# A nanobody against an HxlR-type helix-turn-helix protein

Let's begin with a glutamine on one of the target's helices. In the starting model, it hydrogen-bonds to our binder's backbone while binder side chains lie against it. It belongs to an HTH hxlR-type domain-containing protein from Bacteroidota, and the binder is a 112-residue nanobody.

Here is the target: MRHTYHDIECCAAKVALDQISGKWKPIIIFHLSAGPRRFSELWREIPRVSKKVMLEQLRQLEAATLVERTVHNGFPPEVTYHLSGKGQQLAPILQQLEQWALTHIEGVVQIS

And the starting nanobody: EVQLVESGGGLVQAGGSLRLSCVASGITIENNQIAWYRQPPGNERDWVATIFLTITGYADSVKGRFTVSRDNAKNTLYLQMNSLEPEDTATYYCWDPANKIWGQGTLVTVSS

Co-folded model of the target and the binder:
């Protein structure tokens, strides 16, 4: 079955893209490129995502080992998210995709 | 092996300025997300600033007063701290999340 198999010779880019598939994963990686974030900070920076969806996206990014979280001691415990080493290697590739889209796709604007 | 060595800390009066340095070995600062953290007396370490690729990020408490930068030729990360307040008193650390390495820290004391 195609969903249980990939052909590295022709599908490696697809395997990589599957790691970041979905509406919010590239946006989360972009924000974490600017430093670690508590969940509430990250959610405030991405105002159209629901809490439930953002938690799920973060879980999937952790499972892909692109994002790590740190639990800080205290009461209540505080959790921050940051890019893993693997996520840091992927971030400049995503920046190149952004630049390509800004060049080649009409109506795309750079948000800075 | 990766090592981070901070320097430039000291005693300064409120309203003053200091520039901290973080010299890295075993990694290239240009290619890694290296961050400044600080640990106020009796508290946990708090994120201060990050520089990664062309992106900088700052904690709300230091925005407009602190500037992170790097010199790739010297493999050195800097933190320029202006308009210092007594609440900025802390040991300042460099952090490499990819290799999970902290520097030894440099103490900054801001007197009123």
């Amino acid at each position: 079955m195609r969903h249980t198999y990939h052909d590295i010779e022709c599908c490696a880019a697809k395997v990589a893209l599957d790691q970041i598939s979905g509406k919010w994963k590239p946006i989360i990686i972009f924000h974490l490129s600017a430093g670690p974030r508590r969940f509430s900070e990250l959610w405030r920076e991405i105002p159209r995502v629901s809490k439930k969806v953002m938690l799920e996206q973060l879980r999937q990014l952790e499972a892909a080992t692109l994002v790590e979280r740190t639990v800080h001691n205290g009461f209540p415990p505080e959790v921050t998210y940051h890019l893993s080493g693997k996520g840091q290697q992927l971030a400049p590739i995503l920046q190149q995709l952004e630049q390509w889209a800004l060049t080649h796709i009409e109506g795309v604007v750079q948000i800075s | 092996e990766v090592q981070l060595v901070e320097s430039g800390g000291g005693l300064v009066q409120a309203g003053g300025s200091l520039r901290l340095s973080c010299v890295a070995s075993g990694i290239t600062i240009e290619n890694n997300q290296i961050a400044w953290y600080r640990q106020p007396p009796g508290n946990e370490r708090d994120w201060v600033a990050t520089i990664f690729l062309t992106i900088t990020g700052y904690a709300d408490s230091v925005k407009g007063r602190f500037t992170v930068s790097r010199d790739n030729a010297k493999n050195t990360l800097y933190l320029q701290m202006n308009s210092l307040e007594p609440e900025d008193t802390a040991t300042y650390y460099c952090w490499d999340p990819a290799n999970k390495i902290w520097g030894q820290g440099t103490l900054v004391t801001v007197s009123s």

Structures and outcomes are computed, not measured: every verdict on binding is a prediction from a modelled interface. Numbering runs sequentially along each chain, with no antibody scheme.

Our glutamine is target Q88, and the site also includes a helix ending at A34 and the loop through G35 and P36. Every substitution is made in the nanobody, on the running best.

## Round 1: N32→S + L53→D

In CDR1, N32 grazes target Q88, while L53 in CDR2 rests on target P92 and Q95. Consider N32→S + L53→D, which is predicted to worsen binding greatly.

The variant has no reliable pose. A charge where leucine met a proline ring may be costly, but we cannot separate the two substitutions.

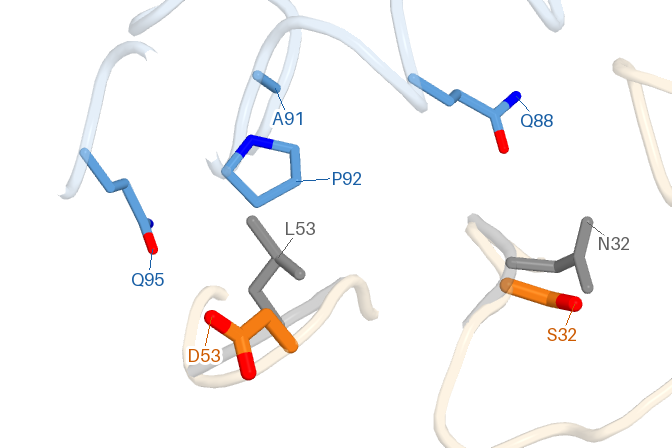
N32→S + L53→D laid onto the earlier pose, with old side chains gray, new ones orange, and target Q88, A91, P92 and Q95 blue. Each close-up shows one of several predicted models, with close polar atoms joined by dashes; the description keeps to bonds found in a majority of the models.

## Round 2: L53→I + I55→P

Now L53 changes along with its CDR2 neighbour I55, which lies against target S33 and A34. By prediction, L53→I + I55→P probably impairs binding severely.

No convincing complex emerges. Proline restricts the backbone and isoleucine branches close to it, so either could distort the loop.

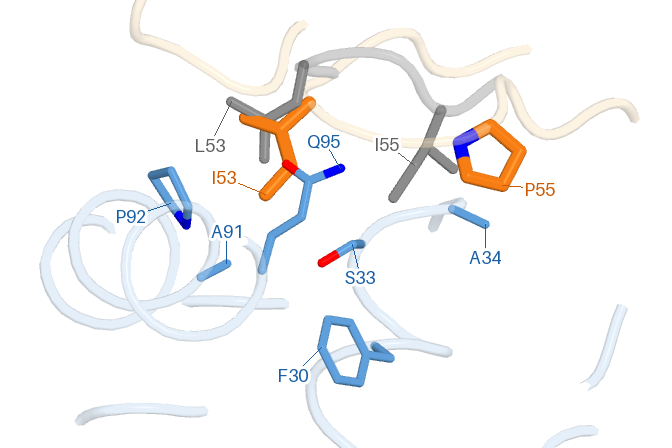
L53→I + I55→P beside target S33, A34, P92 and Q95.

## Round 3: T28→S + I55→F

T28 in CDR1 has no lasting contact, while I55 meets target S33 and A34. The T28→S + I55→F variant is expected to gain affinity, and we carry both substitutions forward.

S28 stays out of contact, but F55 keeps the old partners and adds target F30. Aromatic packing is the likely benefit, although this round does not isolate it.

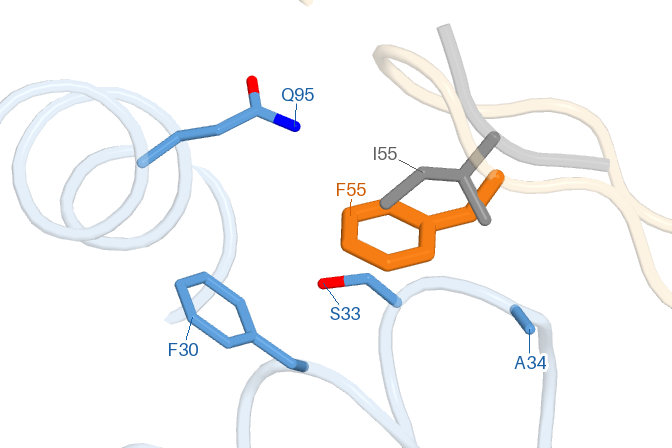
I55→F with target F30, S33, A34 and Q95.

## Round 4: T50→P

T50 in CDR2 sits against target A34 and G35, where helix turns into loop. Applied to this binder, T50→P is predicted to be highly detrimental to binding.

The nanobody cannot be placed with confidence. Proline lacks a backbone amide hydrogen and may disrupt the structure supporting CDR2.

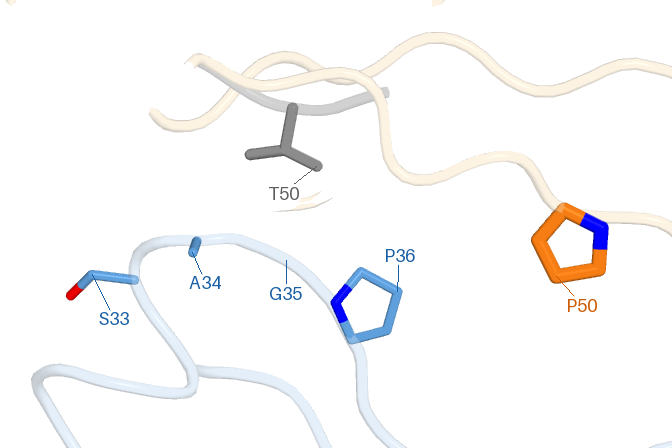
T50→P laid onto the earlier pose, near target A34, G35 and P36.

## Round 5: Q33→T + L53→I

The binder's Q33, in CDR1, hydrogen-bonds to the backbone of target L32 and S33. It also leans on target Q88 and bonds to it through its own backbone. Binder L53 covers target A91, P92 and Q95. In the model, Q33→T + L53→I looks like a far worse binder than the running best.

We get no dependable pose. Threonine may be too short for glutamine's bonds, though L53→I, shared with round 2, could also be responsible.

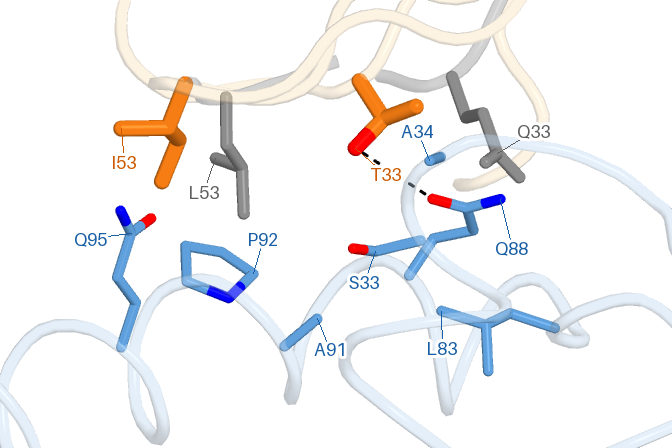
Q33→T + L53→I near target S33, Q88, A91, P92 and Q95.

## Round 6: F52→L

F52 in CDR2 spans target S33 on one helix and Q88 and A91 on another. Consider F52→L, which tends to worsen computed binding sharply.

This substitution alone leaves the pose uncertain. Leucine is hydrophobic too, so the ring's size and flat shape probably matter.

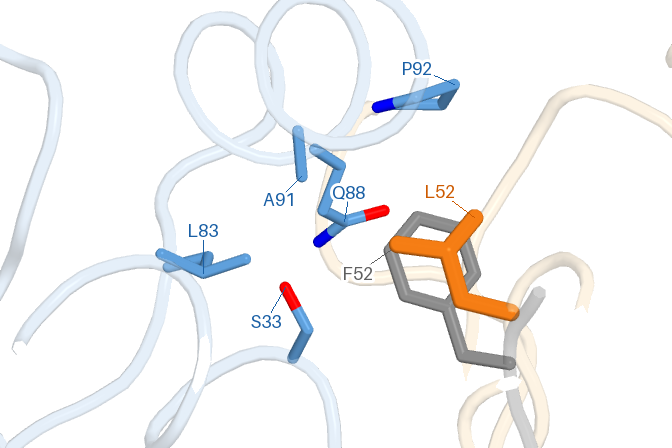
F52→L among target S33, L83, Q88 and A91.

## Round 7: I29→V + F55→I

I29 in CDR1 makes no consistent contact, and F55 touches target F30, S33 and A34. I29→V + F55→I probably impairs binding, according to the prediction.

V29 remains out of contact, and I55 reaches the same partners, including F30. Binder F52 gains target L83, binder P97 settles against target H82, and framework E44 loses target N73. These contacts don't readily explain the decline; perhaps a ring fills the space at 55 better.

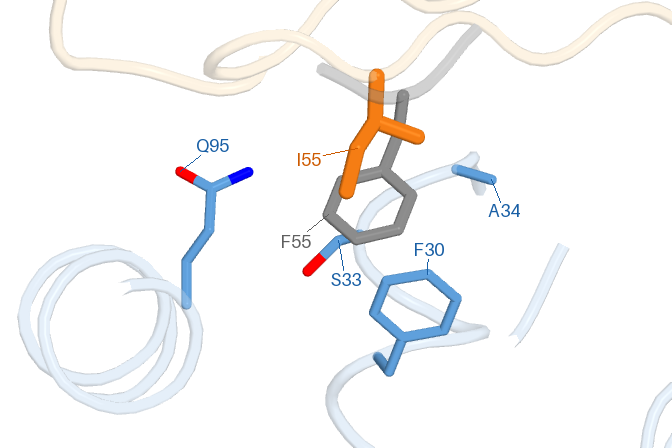
F55→I facing target F30, S33, A34 and Q95.

## Round 8: P97→F

Turn to CDR3, where P97 only brushes target H82 and Q88. The P97→F variant is predicted to gain a great deal of affinity, and it becomes the running best.

F97 lies against target P36 in the loop and H82 on a strand. Proline and histidine rings both make good partners for an aromatic side chain, which plausibly fills space left open before.

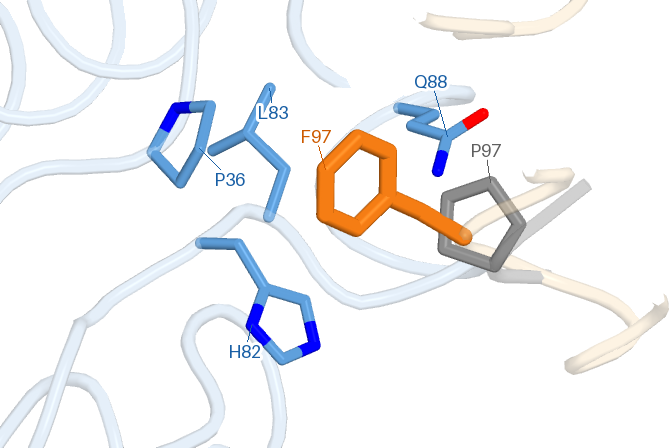
P97→F with target P36, H82, L83 and Q88.

## Round 9: Q33→Y

Back to binder Q33, which links target Q88 with the backbone of target L32 and S33. Here, Q33→Y is predicted to be strongly detrimental to binding.

Y33 bonds to the backbone of target L32 and G35 and touches G35, L83 and Q88, but the bonds to S33 and Q88 are gone. Extra packing apparently cannot replace glutamine's hydrogen-bond geometry.

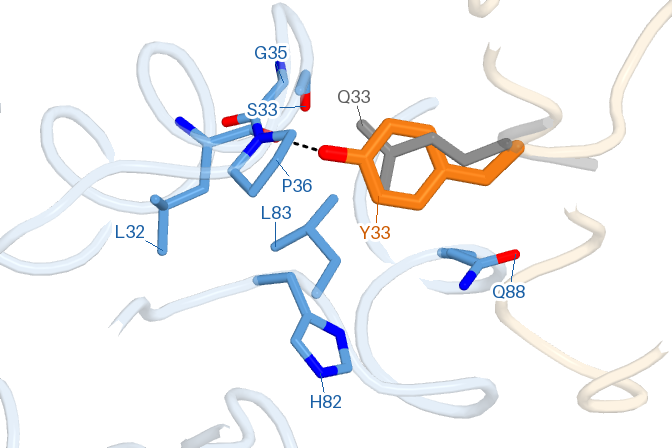
Q33→Y among target L32, S33, G35, L83 and Q88.

## Round 10: F52→H

Recall that F52 nestles against target S33, Q88 and A91. The modelled F52→H variant looks like a much worse binder than the running best.

H52 touches target Q88 and bonds to its backbone, but gives up S33 and A91, while binder L53 loses target Q95. A smaller, polar ring seems unable to bridge the helices.

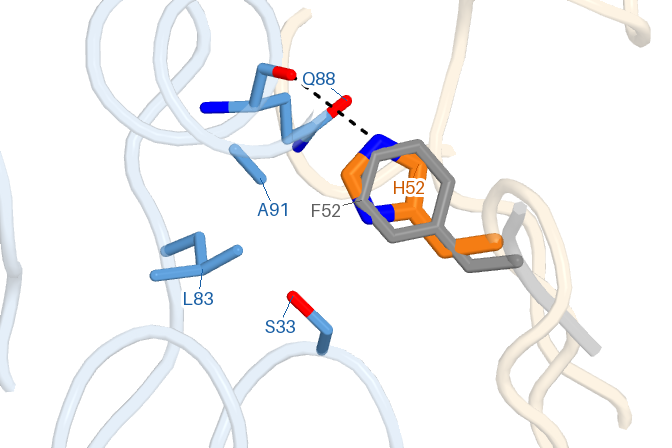
F52→H beside target S33, L83, Q88 and A91.

## Round 11: F97→D + A98→L

In CDR3, F97 contacts target P36 and H82, and A98 skims target G85 and Q88. Consider F97→D + A98→L, which is expected to worsen binding.

D97 trades that packing for a hydrogen bond to target Q88, and L98 rests on target G85. Binder Q33 loses its backbone bond to Q88, and binder K100 its salt bridge to target E68. The new contacts probably don't repay those losses.

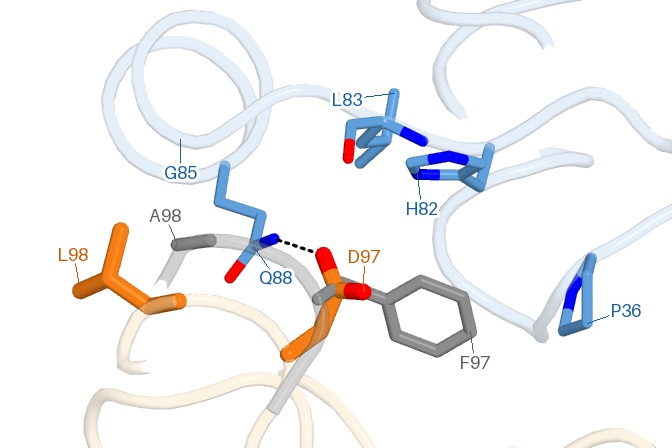
F97→D + A98→L near target P36, H82, G85 and Q88.

## Round 12: F52→L + G57→L

F52 bridges the target's helices, while G57, also in CDR2, makes a backbone-to-backbone hydrogen bond with target A34. F52→L + G57→L probably impairs binding badly, the model predicts.

There is no trustworthy pose to inspect. F52→L did that alone earlier, so we learn little about leucine at 57.

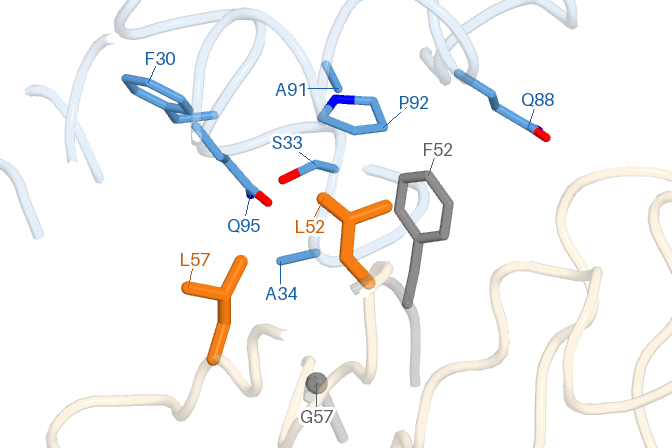
F52→L + G57→L with target S33, A34, Q88 and A91.

## Round 13: Q33→W

Again we replace binder Q33, with its bonds to target L32, S33 and Q88. The Q33→W variant is expected to lose much of its affinity.

Its placement is unresolved, and tryptophan may simply be too bulky. With the threonine and tyrosine variants, this suggests a need for glutamine's particular reach and amide group.

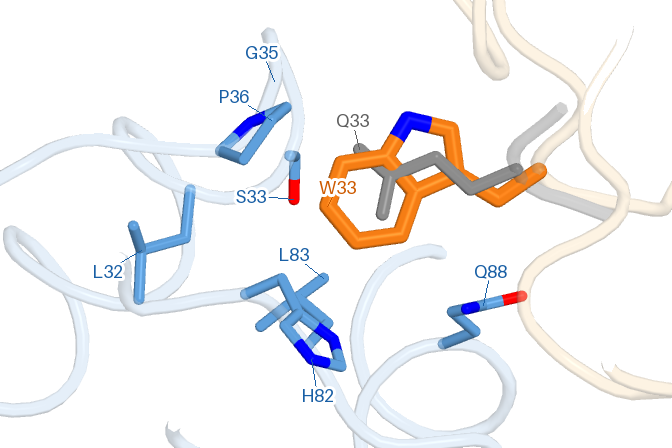
Q33→W near target L32, S33, G35 and Q88.

## Round 14: L53→G + F55→I

L53 covers target A91, P92 and Q95, and in the running best F55 reaches target Q95 as well as F30, S33 and A34. Together, L53→G + F55→I are predicted to be detrimental to binding.

G53 holds no contact, and I55 keeps only target S33 and A34. Binder T54 loses a hydrogen bond to target Q95, although binder F52 picks up target P92. Reduced hydrophobic coverage is the likely cost.

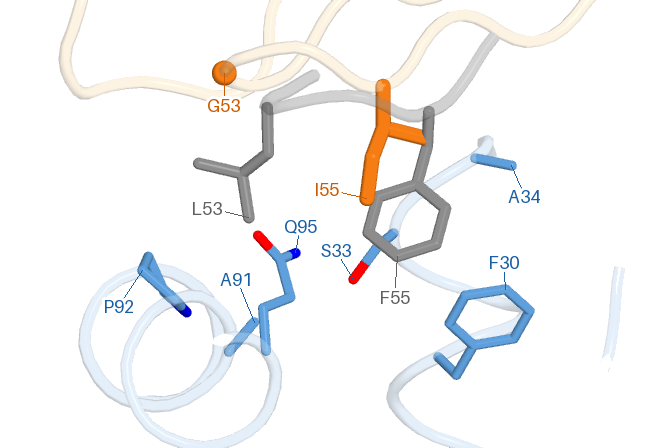
L53→G + F55→I opposite target F30, S33, A34, A91, P92 and Q95.

## Round 15: F55→I + F97→P

These substitutions restore starting residues where F55 meets target F30, S33, A34 and Q95, and F97 meets target P36 and H82. As computed, F55→I + F97→P looks like a far worse binder than the running best.

I55 loses target F30 and Q95, and P97 loses target P36, while binder F52 gains target L83. That fits the idea that both rings supply useful packing.

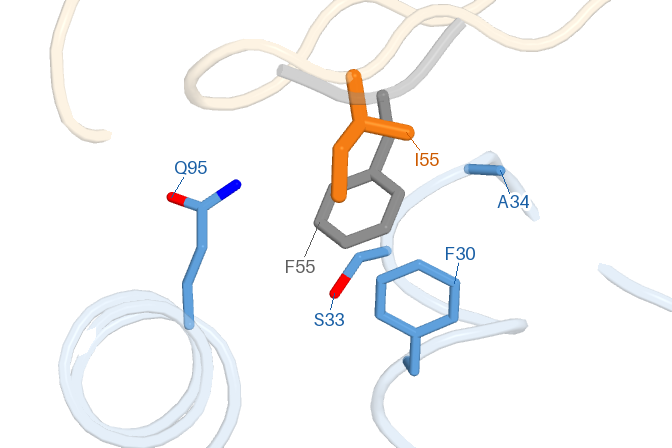
F55→I against target F30, S33, A34 and Q95.

## Round 16: T56→D + G57→P

In CDR2, T56 lightly touches target A34, and G57 bonds to that residue's backbone. Consider T56→D + G57→P, which tends to make predicted binding far worse.

No clear pose results. Proline at 57 could disturb the backbone pairing, though the new charge at 56 may contribute.

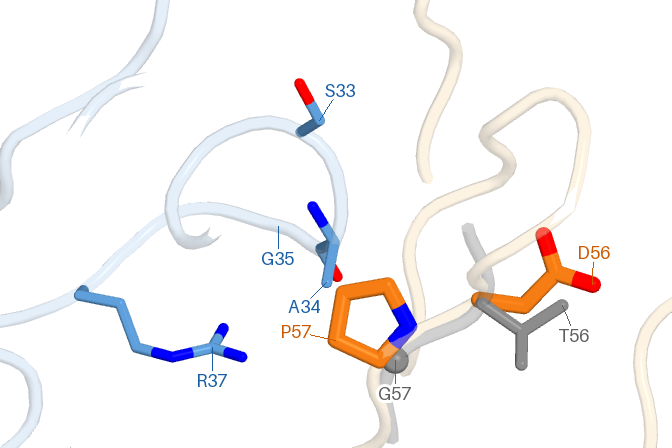
T56→D + G57→P laid onto the earlier pose, near target S33, A34, G35 and R37.

## Round 17: G57→S

Now G57, the backbone partner of target A34, changes alone. In the prediction, G57→S probably impairs binding.

S57 still bonds to the backbone of target A34 and presses against that residue, but framework W47 loses contact with target G35. Even a small side chain may nudge these surfaces apart.

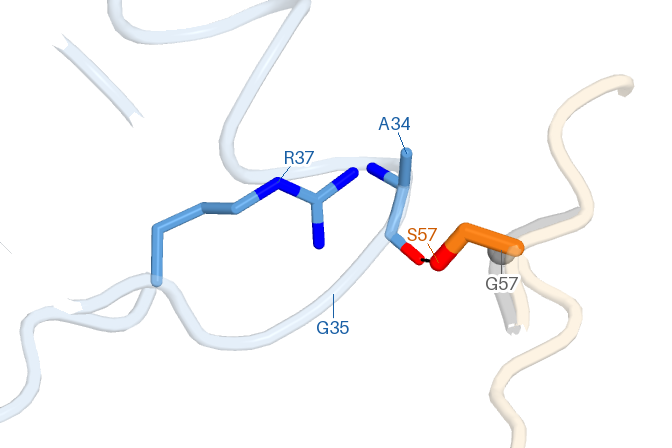
G57→S beside target A34, G35 and R37.

## Round 18: F52→S + F55→M

Both CDR2 rings touch target S33, with F52 extending to target Q88 and A91, and F55 to target F30, A34 and Q95. The F52→S + F55→M variant is predicted to lose affinity heavily.

The model offers no secure arrangement. Given the other substitutions at 52, serine is the likelier cause, but methionine's share is unknown.

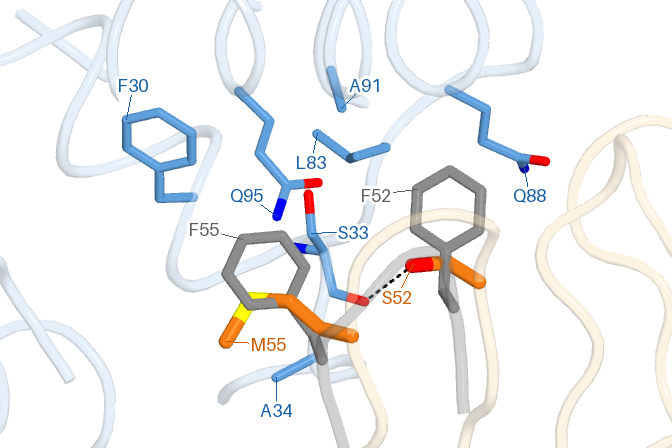
F52→S + F55→M among target F30, S33, A34, Q88, A91 and Q95.

## Round 19: T56→V

T56 makes only glancing contact with target A34. Applied to this binder, T56→V is predicted to be about neutral for binding, and the running best stands.

V56 is just as peripheral. Valine has a similar shape, so threonine's hydroxyl seems to contribute little.

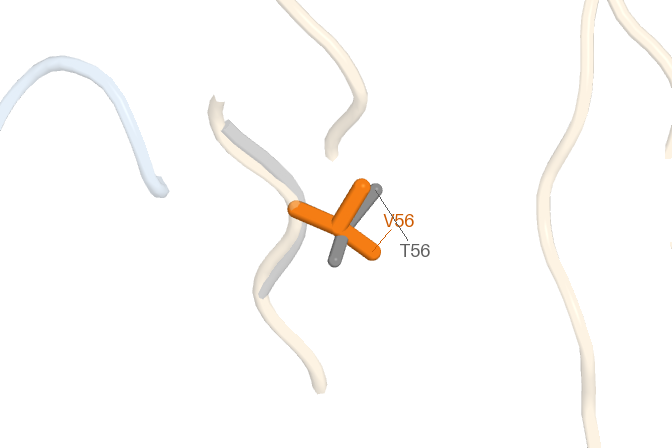
T56→V, with no target residue close enough to be drawn.

## What this target wants

The overall best is the round 8 design, carrying T28→S + I55→F + P97→F: EVQLVESGGGLVQAGGSLRLSCVASGISIENNQIAWYRQPPGNERDWVATIFLTFTGYADSVKGRFTVSRDNAKNTLYLQMNSLEPEDTATYYCWDFANKIWGQGTLVTVSS

It is predicted to bind far better than the start, with moderate confidence in the modelled interface.

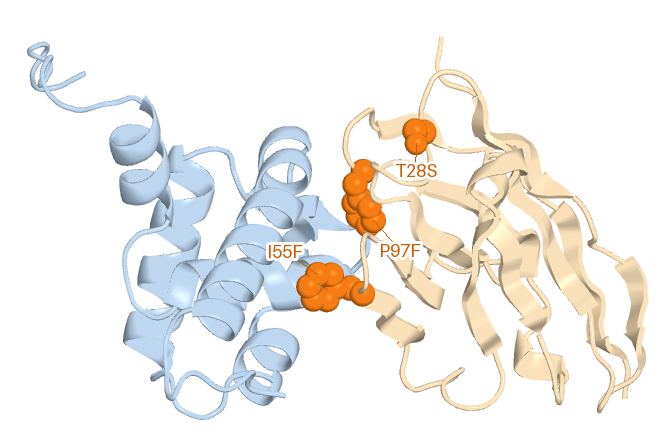
The final complex, with the target pale blue, the binder pale orange, and side chains that differ from the start as orange spheres.

So what do the predictions favor? They favor a polar anchor with aromatic packing around it. The anchor is binder Q33, bonding to target Q88 and the backbone of L32 and S33. Phenylalanine suits binder position 52, between the helices, and position 97, against target P36 and H82. It probably suits 55 too, near target F30, although that position never changes alone.

Around these, the predictions favor keeping binder L53 against target A91, P92 and Q95, and glycine at 57 for a close approach to target A34. The best design also retains binder T54's hydrogen bond to target Q95 and binder K100's salt bridge to target E68, neither tested directly. Position 56 tolerates valine.

They argue against bulky rings at 33, smaller or polar residues at 52, and proline at 50. Prolines at 55 and 57 and aspartates at 53, 56 and 97 are suspect as well, though we see those only alongside other substitutions.